Side-chain replacements in a minibinder against a DUF971 family protein

The target was a DUF971 family protein from Balneolaceae, possibly a single domain of it. Its binding site comprised an exposed strand edge, a neighbouring patch of strands and loops, and a tryptophan from a helix.

Target sequence: MSQDLHPASIEVSNGEGILEIDWSDGHHSEYSLFGLRKNCPCVLCRGGHGNMNTFDRSLFFVEPTQHVEIEDIKQVGNHAIKIFWNDGHSNGMYQWESLRELCPCKQCYPEQE

Starting minibinder, 81 residues: NKKFYDFKLMMPKIRIENGNIRLEFIPAKQIEIDEKLVKYLENRIKEYEEDRDEFSEKDFIEWKKEDEEILKLVKEKLKNQ

The predicted pose of the binder on its target:
Amino acid sequence: MSQDLHPASIEVSNGEGILEIDWSDGHHSEYSLFGLRKNCPCVLCRGGHGNMNTFDRSLFFVEPTQHVEIEDIKQVGNHAIKIFWNDGHSNGMYQWESLRELCPCKQCYPEQE
Amino acid sequence: NKKFYDFKLMMPKIRIENGNIRLEFIPAKQIEIDEKLVKYLENRIKEYEEDRDEFSEKDFIEWKKEDEEILKLVKEKLKNQ
């Protein structure tokens, strides 16, 4: 990956339940909001039971069991976004590298076959 | 004079379109150097302390330092205008 990997744009459609990223290297990523919420990288979500050292991209393909919307996004430095969810959770800082690692497309996640 | 363009400043432009949220990341060369940018950077730097628990020590130090250096350069350019 390029040392300068970052988004060029991020678009949220709460109606469709997706977040899309166009990356600086030309790649396009589409994430279900449910999958992003379940992959929240915050200390509470990842460290609550001492087991969350890796993301689970299969969650982007799970039928949502709860309604999830993004209420706000704030950029954190030059390296991440913080997402404010409709359930009140806002602790997660999604770094560019983490979001790219999470990409569920067929190129990035061929195991989904 | 080119120092500002040599570092990576990511500043979002946020739009609401039909209830959707869109962030466009403005290329550094297109960012206007003005007092609004100073205020934005000052607020952004302040927020590192609010989110301290979510940072590794390394990232906290490096990311905050990056923004402080950018703010210093922005203020220098404004002083010379």

The binder met this site with two strands and two helices. Its second strand paired with the backbone of target Ala8, Ile10 and Val12, while its helices faced the surface around target Val76, Asn78 and Met93. All structures and effects on binding described here were computed, and none was measured in a laboratory. Each trial introduced two replacements into the best design so far, called the reference, and was judged against it.

1. M10L+R22H altered both binder strands. Met10 had rested against target His6, Asn78 and Trp96, and Arg22 had formed a salt bridge with target Glu11. In silico, the pair raised affinity for the target. Leu10 kept the contacts with His6 and Trp96 and the backbone hydrogen bonds to target Gln75 and Asn78, while His22 lay against Glu11 and hydrogen-bonded to it. Elsewhere, binder Asp51 gained a salt bridge to target Lys74, and binder Asp59 a hydrogen bond to target Gln95. Less flexible side chains may have been cheaper to immobilise, although neither replacement could be credited alone. This variant became the reference.

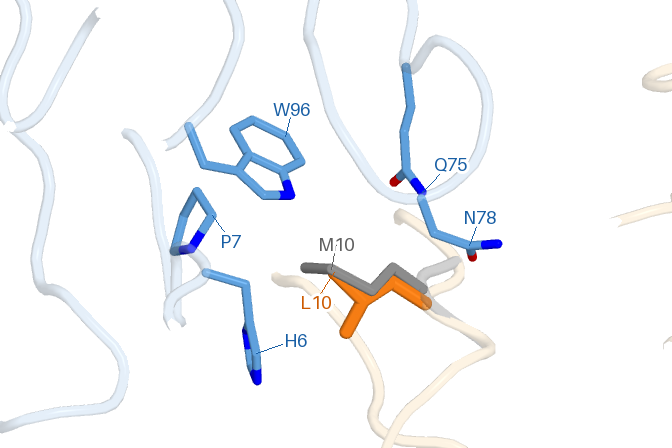
M10L is shown with target His6, Gln75, Asn78 and Trp96, with the old side chain gray, the new one orange and target residues blue. In every panel, a dashed line is a polar contact in that particular model; some don't hold up in repeat predictions, and the text doesn't count them.

2. M11H+F55I replaced Met11, a first-strand residue that only grazed target Gln75, and Phe55, which lay against target Met93 from the loop between the helices. The variant behaved in prediction as a compromised binder. Both new residues made similar contacts, but binder Glu54 left target Asn91 and Met93, and binder Asp59 lost its bond to Gln95. Isoleucine, which branches close to the backbone, may have disturbed the loop and its neighbours. The reference was kept.

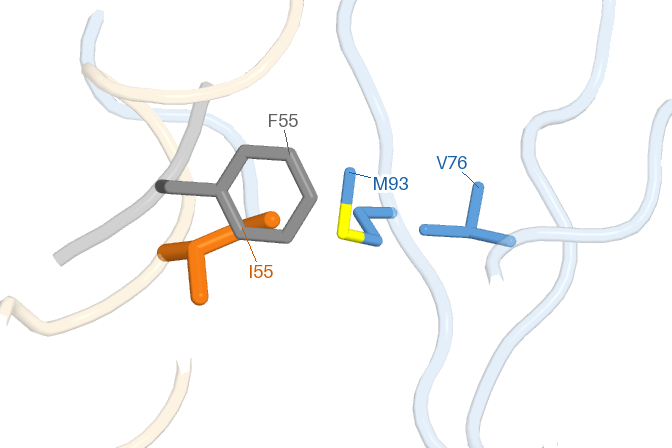
F55I is shown beside target Val76 and Met93.

3. F7I+F55V removed two aromatic rings from binder loops, where Phe7 had touched target Asp4 and Phe55 had touched Met93. When the pair was introduced into the reference, predicted binding was weakened. Ile7 found no stable partner, whereas Val55 still reached Met93. Polar links from binder Asp51, Asp59 and Asp67 also disappeared. The smaller side chains may have seated the binder less well, and neither was adopted.

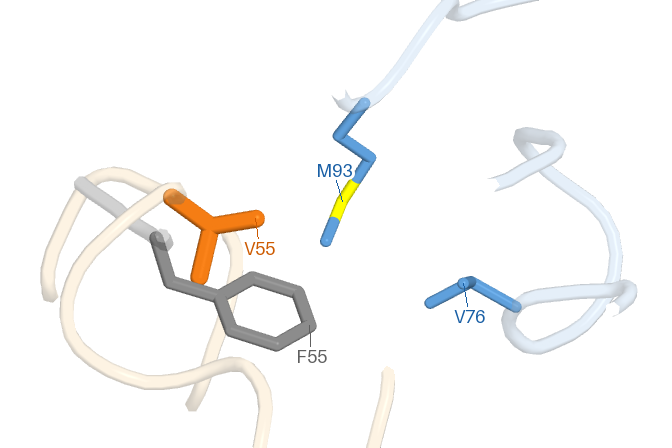
F55V is shown with target Val76 and Met93.

4. P12L+D67K changed Pro12, which lay against target Gln75, and Asp67 of the second helix, which hydrogen-bonded to target Asn78. The change hurt modelled binding severely. Leu12 gained a backbone hydrogen bond to Gln75, but Lys67 scarcely reached the target, and binder Arg44 lost its bond to the backbone of target Gly77. A positive charge near the loop already engaged by Arg44 was a plausible cause, though the bulk of Leu12 could also have contributed. Both were discarded.

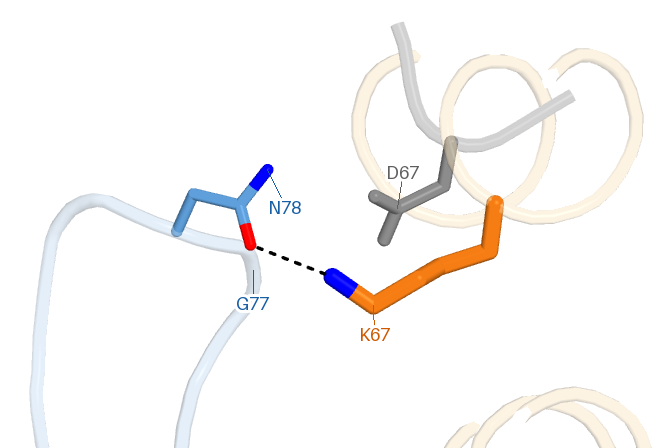
D67K is shown near target Gly77 and Asn78.

5. F25M+R44Y involved the second strand and first helix. Phe25 had contacted target Pro7, Ala8, Ser9, Ile10, Gln75 and Trp96, while Arg44 had hydrogen-bonded to Asn78 and the Gly77 backbone. The computed effect on binding was strongly negative. Met25 no longer touched Ser9 or Ile10, and Tyr44 kept the bond to Gly77 and reached Val76 but lost Asn78. A flexible chain probably filled the site less well than a flat ring, and a phenol offers fewer hydrogen bond donors than a guanidinium group. Either could have mattered, and the reference stood.

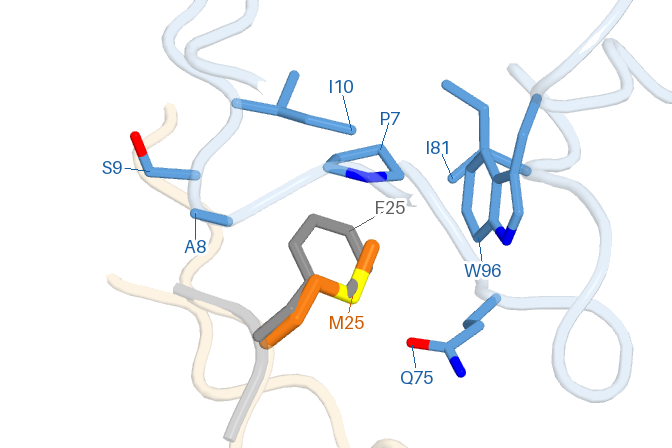
F25M is shown among target Pro7, Ala8, Ser9, Ile10, Gln75 and Trp96.

6. E24D+E66K shortened Glu24, which lay at the fringe of target Ala8 and Ser9, and reversed the charge of Glu66, which hydrogen-bonded to target His79 from the second helix. Following these replacements, the binder was expected to bind less tightly. Asp24 remained peripheral, Lys66 made no lasting contact, and neighbouring Asp67 lost its bond to target Asn78. The loss of an acidic partner for His79 seemed the likelier explanation. The pair was not retained.

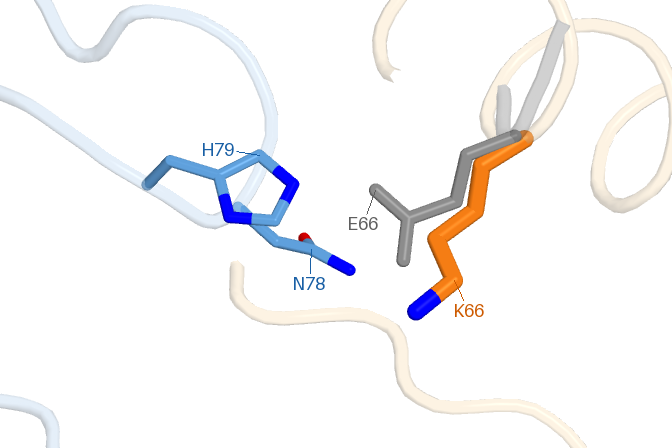
E66K is shown with target Asn78 and His79.

7. F25A+Y48D removed the ring of Phe25 from its site between target Pro7, Ile10 and Trp96, and replaced Tyr48, which only brushed Gly77 from the first helix. In silico, the pair lowered affinity. Ala25 preserved backbone pairing with target Ala8 but touched nothing else, while Asp48 gained a hydrogen bond to the Gly77 backbone. The new bond apparently did not repay the lost nonpolar packing, and the reference was unchanged.

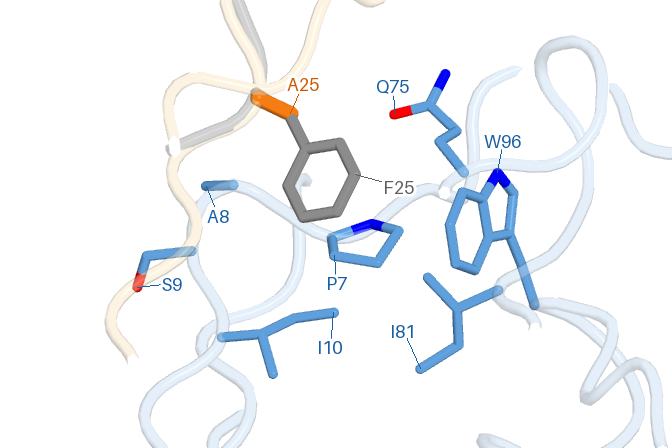
F25A is shown among target Pro7, Ala8, Ile10, Ile81 and Trp96.

8. L10A+N20G trimmed both strands. Leu10 had packed against target His6 and Trp96, and Asn20 had touched target Ser13 and bonded to the Asn14 backbone. The variant was modelled as a poorer binder. Ala10 lost both its packing and its backbone bonds to Gln75 and Asn78. Gly20 made almost no contact, although binder Gly19 now paired with Asn14. A larger side chain at position 10 may have been needed to hold the backbone in place, and glycine may have loosened the second strand. Neither was kept.

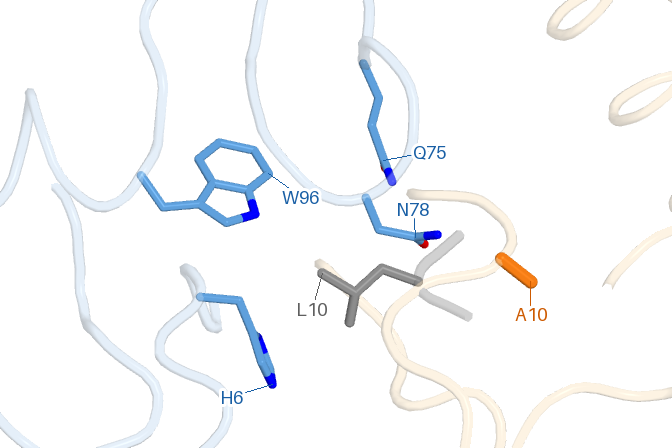
L10A is shown with target His6, Gln75, Asn78 and Trp96.

9. P12A+E54L replaced Pro12, beside target Gln75, and Glu54, which rested on target Asn91 and Met93 at the end of the first helix. When the pair was introduced, predicted binding improved. Ala12 formed a backbone hydrogen bond to Gln75, and Leu54 added target Lys82 to the existing contacts. Binder Ile21 also reached target Ile73, and binder Trp63 reached Met93. Alanine supplies the backbone NH that proline lacks, with little bulk, and leucine probably suited the methionine and the lysine's hydrocarbon stem better than a carboxylate did. Their contributions were not separated, and both entered the new reference.

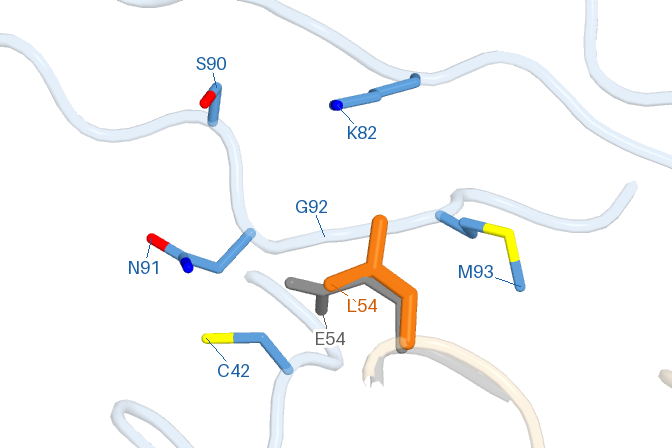
E54L is shown with target Cys42, Lys82, Asn91 and Met93.

10. L10I+F55M changed Leu10, then touching target His6, Asn78 and Trp96, and Phe55, then touching Val76 and Met93. The change was about neutral for computed binding. Ile10 lost Trp96 but kept its backbone bonds, and Met55 lost Val76 but kept Met93. The lost contacts thus appeared dispensable when sizeable nonpolar residues remained. The reference was retained.

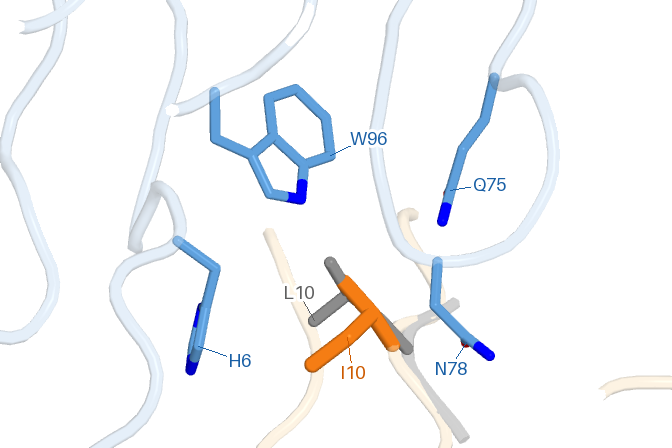
L10I is shown beside target His6, Gln75, Asn78 and Trp96.

11. L10V+A12P shortened Leu10 at its contact with target His6, Asn78 and Trp96, and restored proline where Ala12 had bonded to Gln75. The predicted effect on binding was strongly negative. Val10 kept its backbone bonds but packed only against His6. Pro12 touched Gln75 without the hydrogen bond, and binder Ile21 withdrew from target Ile73. This reversal of gains from trial 9 suggested that proline suited the strand poorly, although valine may have added to the loss. The variant was rejected.

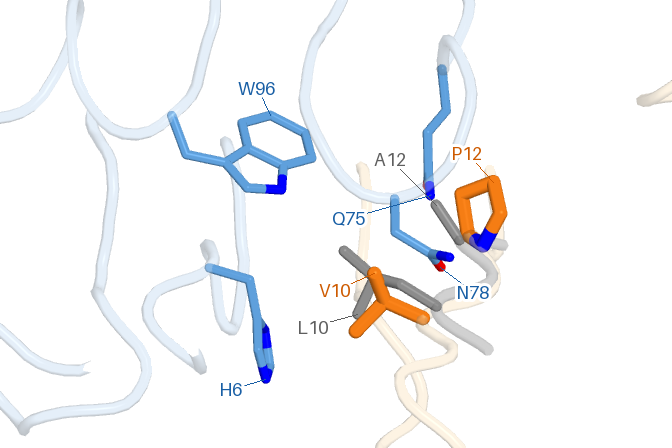
L10V+A12P is shown with target His6, Gln75, Asn78 and Trp96.

12. K8F+E47D replaced Lys8, a loop residue with a salt bridge to target Asp4 and a backbone bond to Asn78, and Glu47, which hardly reached target Lys74 from the first helix. Afterwards, the binder was expected to bind about as tightly as the reference. Phe8 exchanged the salt bridge for packing against His6 and Asn78, and Asp47 formed a salt bridge with Lys74. Binder Leu54 and Asp67 lost Met93 and Asn78, respectively. Gains and losses may have cancelled, and the reference stayed.

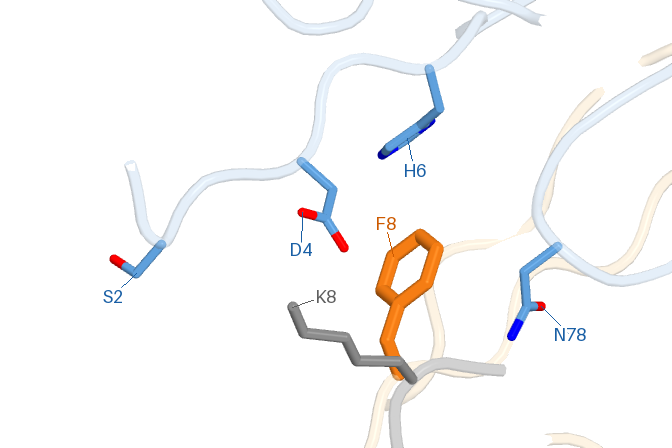
K8F is shown with target Ser2, Asp4, His6 and Asn78.

13. K8R+E47Y again changed the partner of target Asp4 and the glutamate near target Lys74. In silico, affinity was essentially unaltered. Arg8 only skimmed Asn78, and Tyr47 had no consistent contact. Since the Asp4 salt bridge vanished without evident compensation, it probably contributed little, as is common for exposed ion pairs. Neither replacement was carried forward.

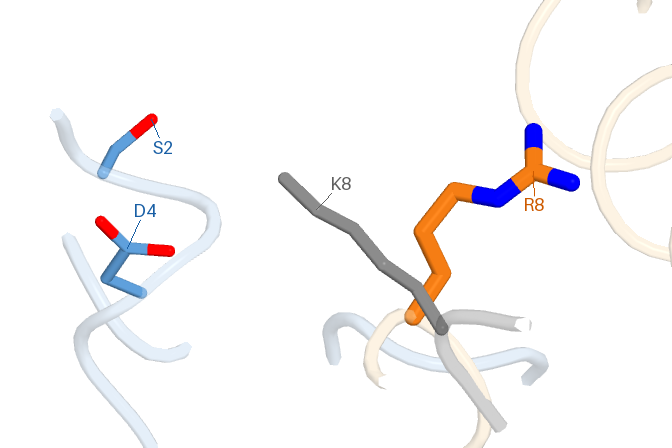
K8R is shown near target Ser2 and Asp4.

14. I21F+D67Q enlarged Ile21, which paired with target Val12 and packed against it and Ile70, Asp72 and Ile73, and neutralised Asp67, a partner of Asn78. The variant behaved computationally as a severely compromised binder. Phe21 kept those contacts and added target Glu71, while Gln67 lost the hydrogen bond and binder Leu54 left Met93. The contacts did not explain so large a decline, because the same losses had been tolerated in trial 12. Crowding by the ring or removal of the charge remained possible causes. The pair was dropped.

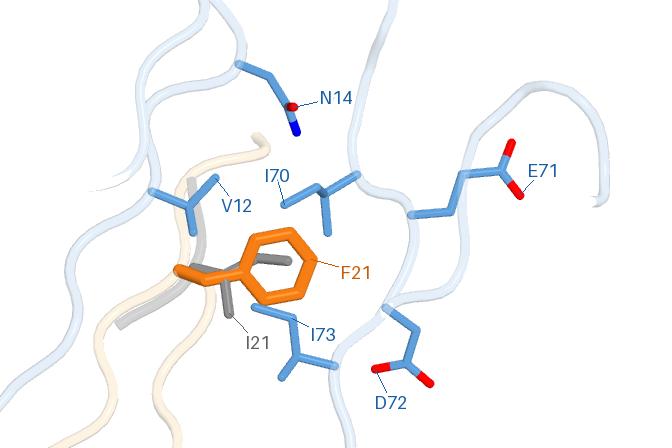
I21F is shown among target Val12, Ile70, Glu71, Asp72 and Ile73.

15. K8Y+L10I replaced Lys8, paired with target Asp4, and Leu10, set against His6, Asn78 and Trp96. When the pair was introduced, modelled binding was left essentially unchanged. Tyr8 lacked the salt bridge and Ile10 packed only against His6, but both kept their backbone hydrogen bonds. This supported the inference that position 8 was permissive and that isoleucine could stand in for leucine. The reference was kept.

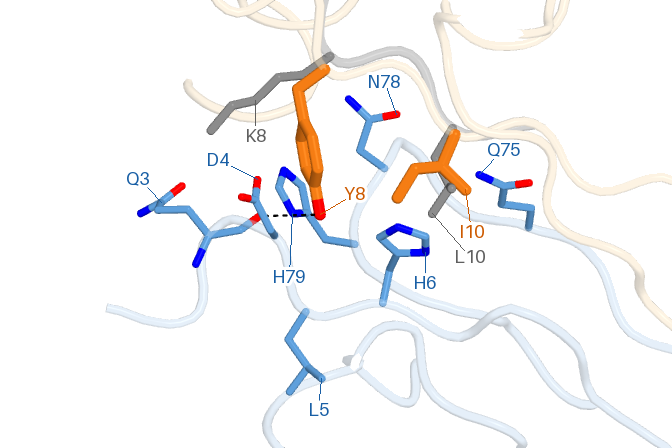
K8Y+L10I is shown with target Asp4, His6, Gln75 and Asn78.

16. R44V+F55V shortened Arg44, which bonded to target Gly77 and Asn78, and Phe55, which covered Val76 and Met93. The change greatly hurt predicted binding. Val44 made neither hydrogen bond, Val55 retained only Met93, and binder Trp63 lost target Ala80 and Met93. As in trial 5, the loss of arginine's long, polar side chain was a likely cause, although F55V had also appeared in an earlier unfavourable pair. Neither was adopted.

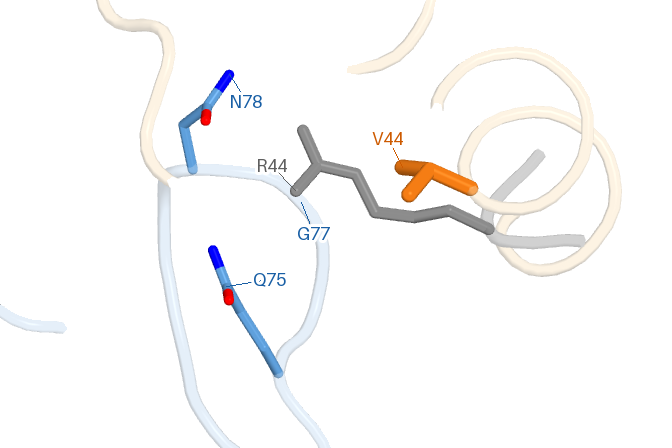
R44V is shown beside target Gln75, Gly77 and Asn78.

17. H22F+F55M replaced His22, which touched and hydrogen-bonded to target Glu11, and Phe55, over Val76 and Met93. The computed effect on binding was roughly neutral. Phe22 lay against Glu11 without the hydrogen bond, and Met55 again held Met93 alone. A polar link to Glu11 therefore seemed unnecessary, and unbranched methionine appeared to suit position 55 better than isoleucine or valine. The reference was unchanged.

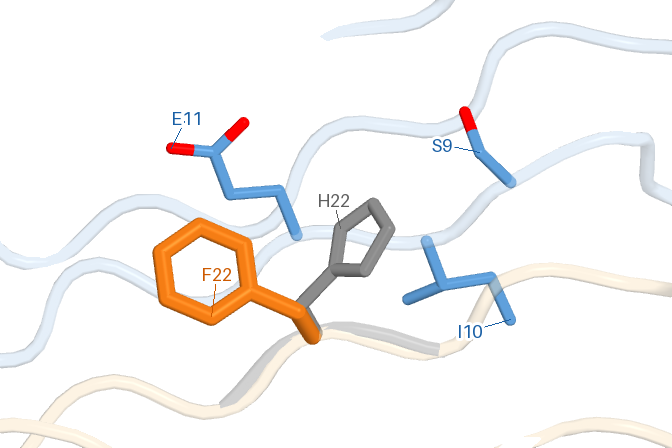
H22F is shown with target Ser9, Ile10 and Glu11.

The best design was the reference established in trial 9, carrying M10L+P12A+R22H+E54L. It was predicted to bind far better than the starting design, and its interface was modelled with confidence.

Final sequence: NKKFYDFKLLMAKIRIENGNIHLEFIPAKQIEIDEKLVKYLENRIKEYEEDRDLFSEKDFIEWKKEDEEILKLVKEKLKNQ

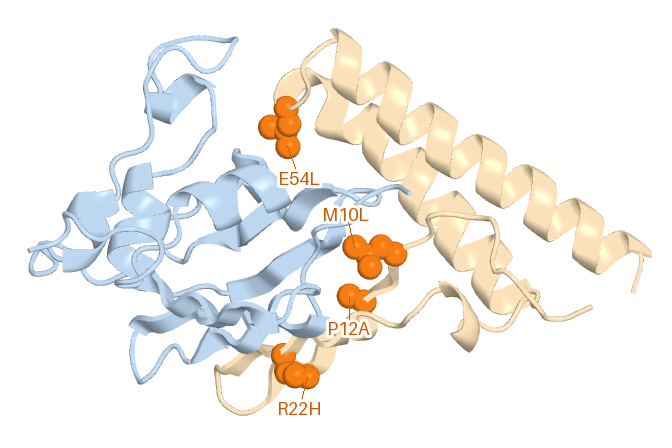
The whole final complex is shown with the target pale blue, the binder pale orange and the side chains that differ from the start as orange spheres.

Because replacements came in pairs, the preferences of single positions remained inferences. The predictions favoured a binder strand paired with the target's strand edge through positions 21, 23 and 25, with isoleucine rather than a ring at 21 and phenylalanine at 25. On the first strand they favoured leucine or isoleucine at 10 and alanine at 12, with backbone bonds to target Gln75 and Asn78. From the helices, they favoured arginine at 44 and acidic residues at 66 and 67 facing the target loop from Gly77 to His79. Over target Met93 they favoured nonpolar side chains, leucine at 54 and phenylalanine or methionine at 55. Binder Leu23 and Trp63 also packed into the interface but were never varied.

Binder positions 8, 22 and 47 tolerated varied chemistry. The predictions argued against proline at 12, small side chains at 10 or 25, valine or isoleucine at 55, lysine at 66 or 67, and the loss of arginine at 44.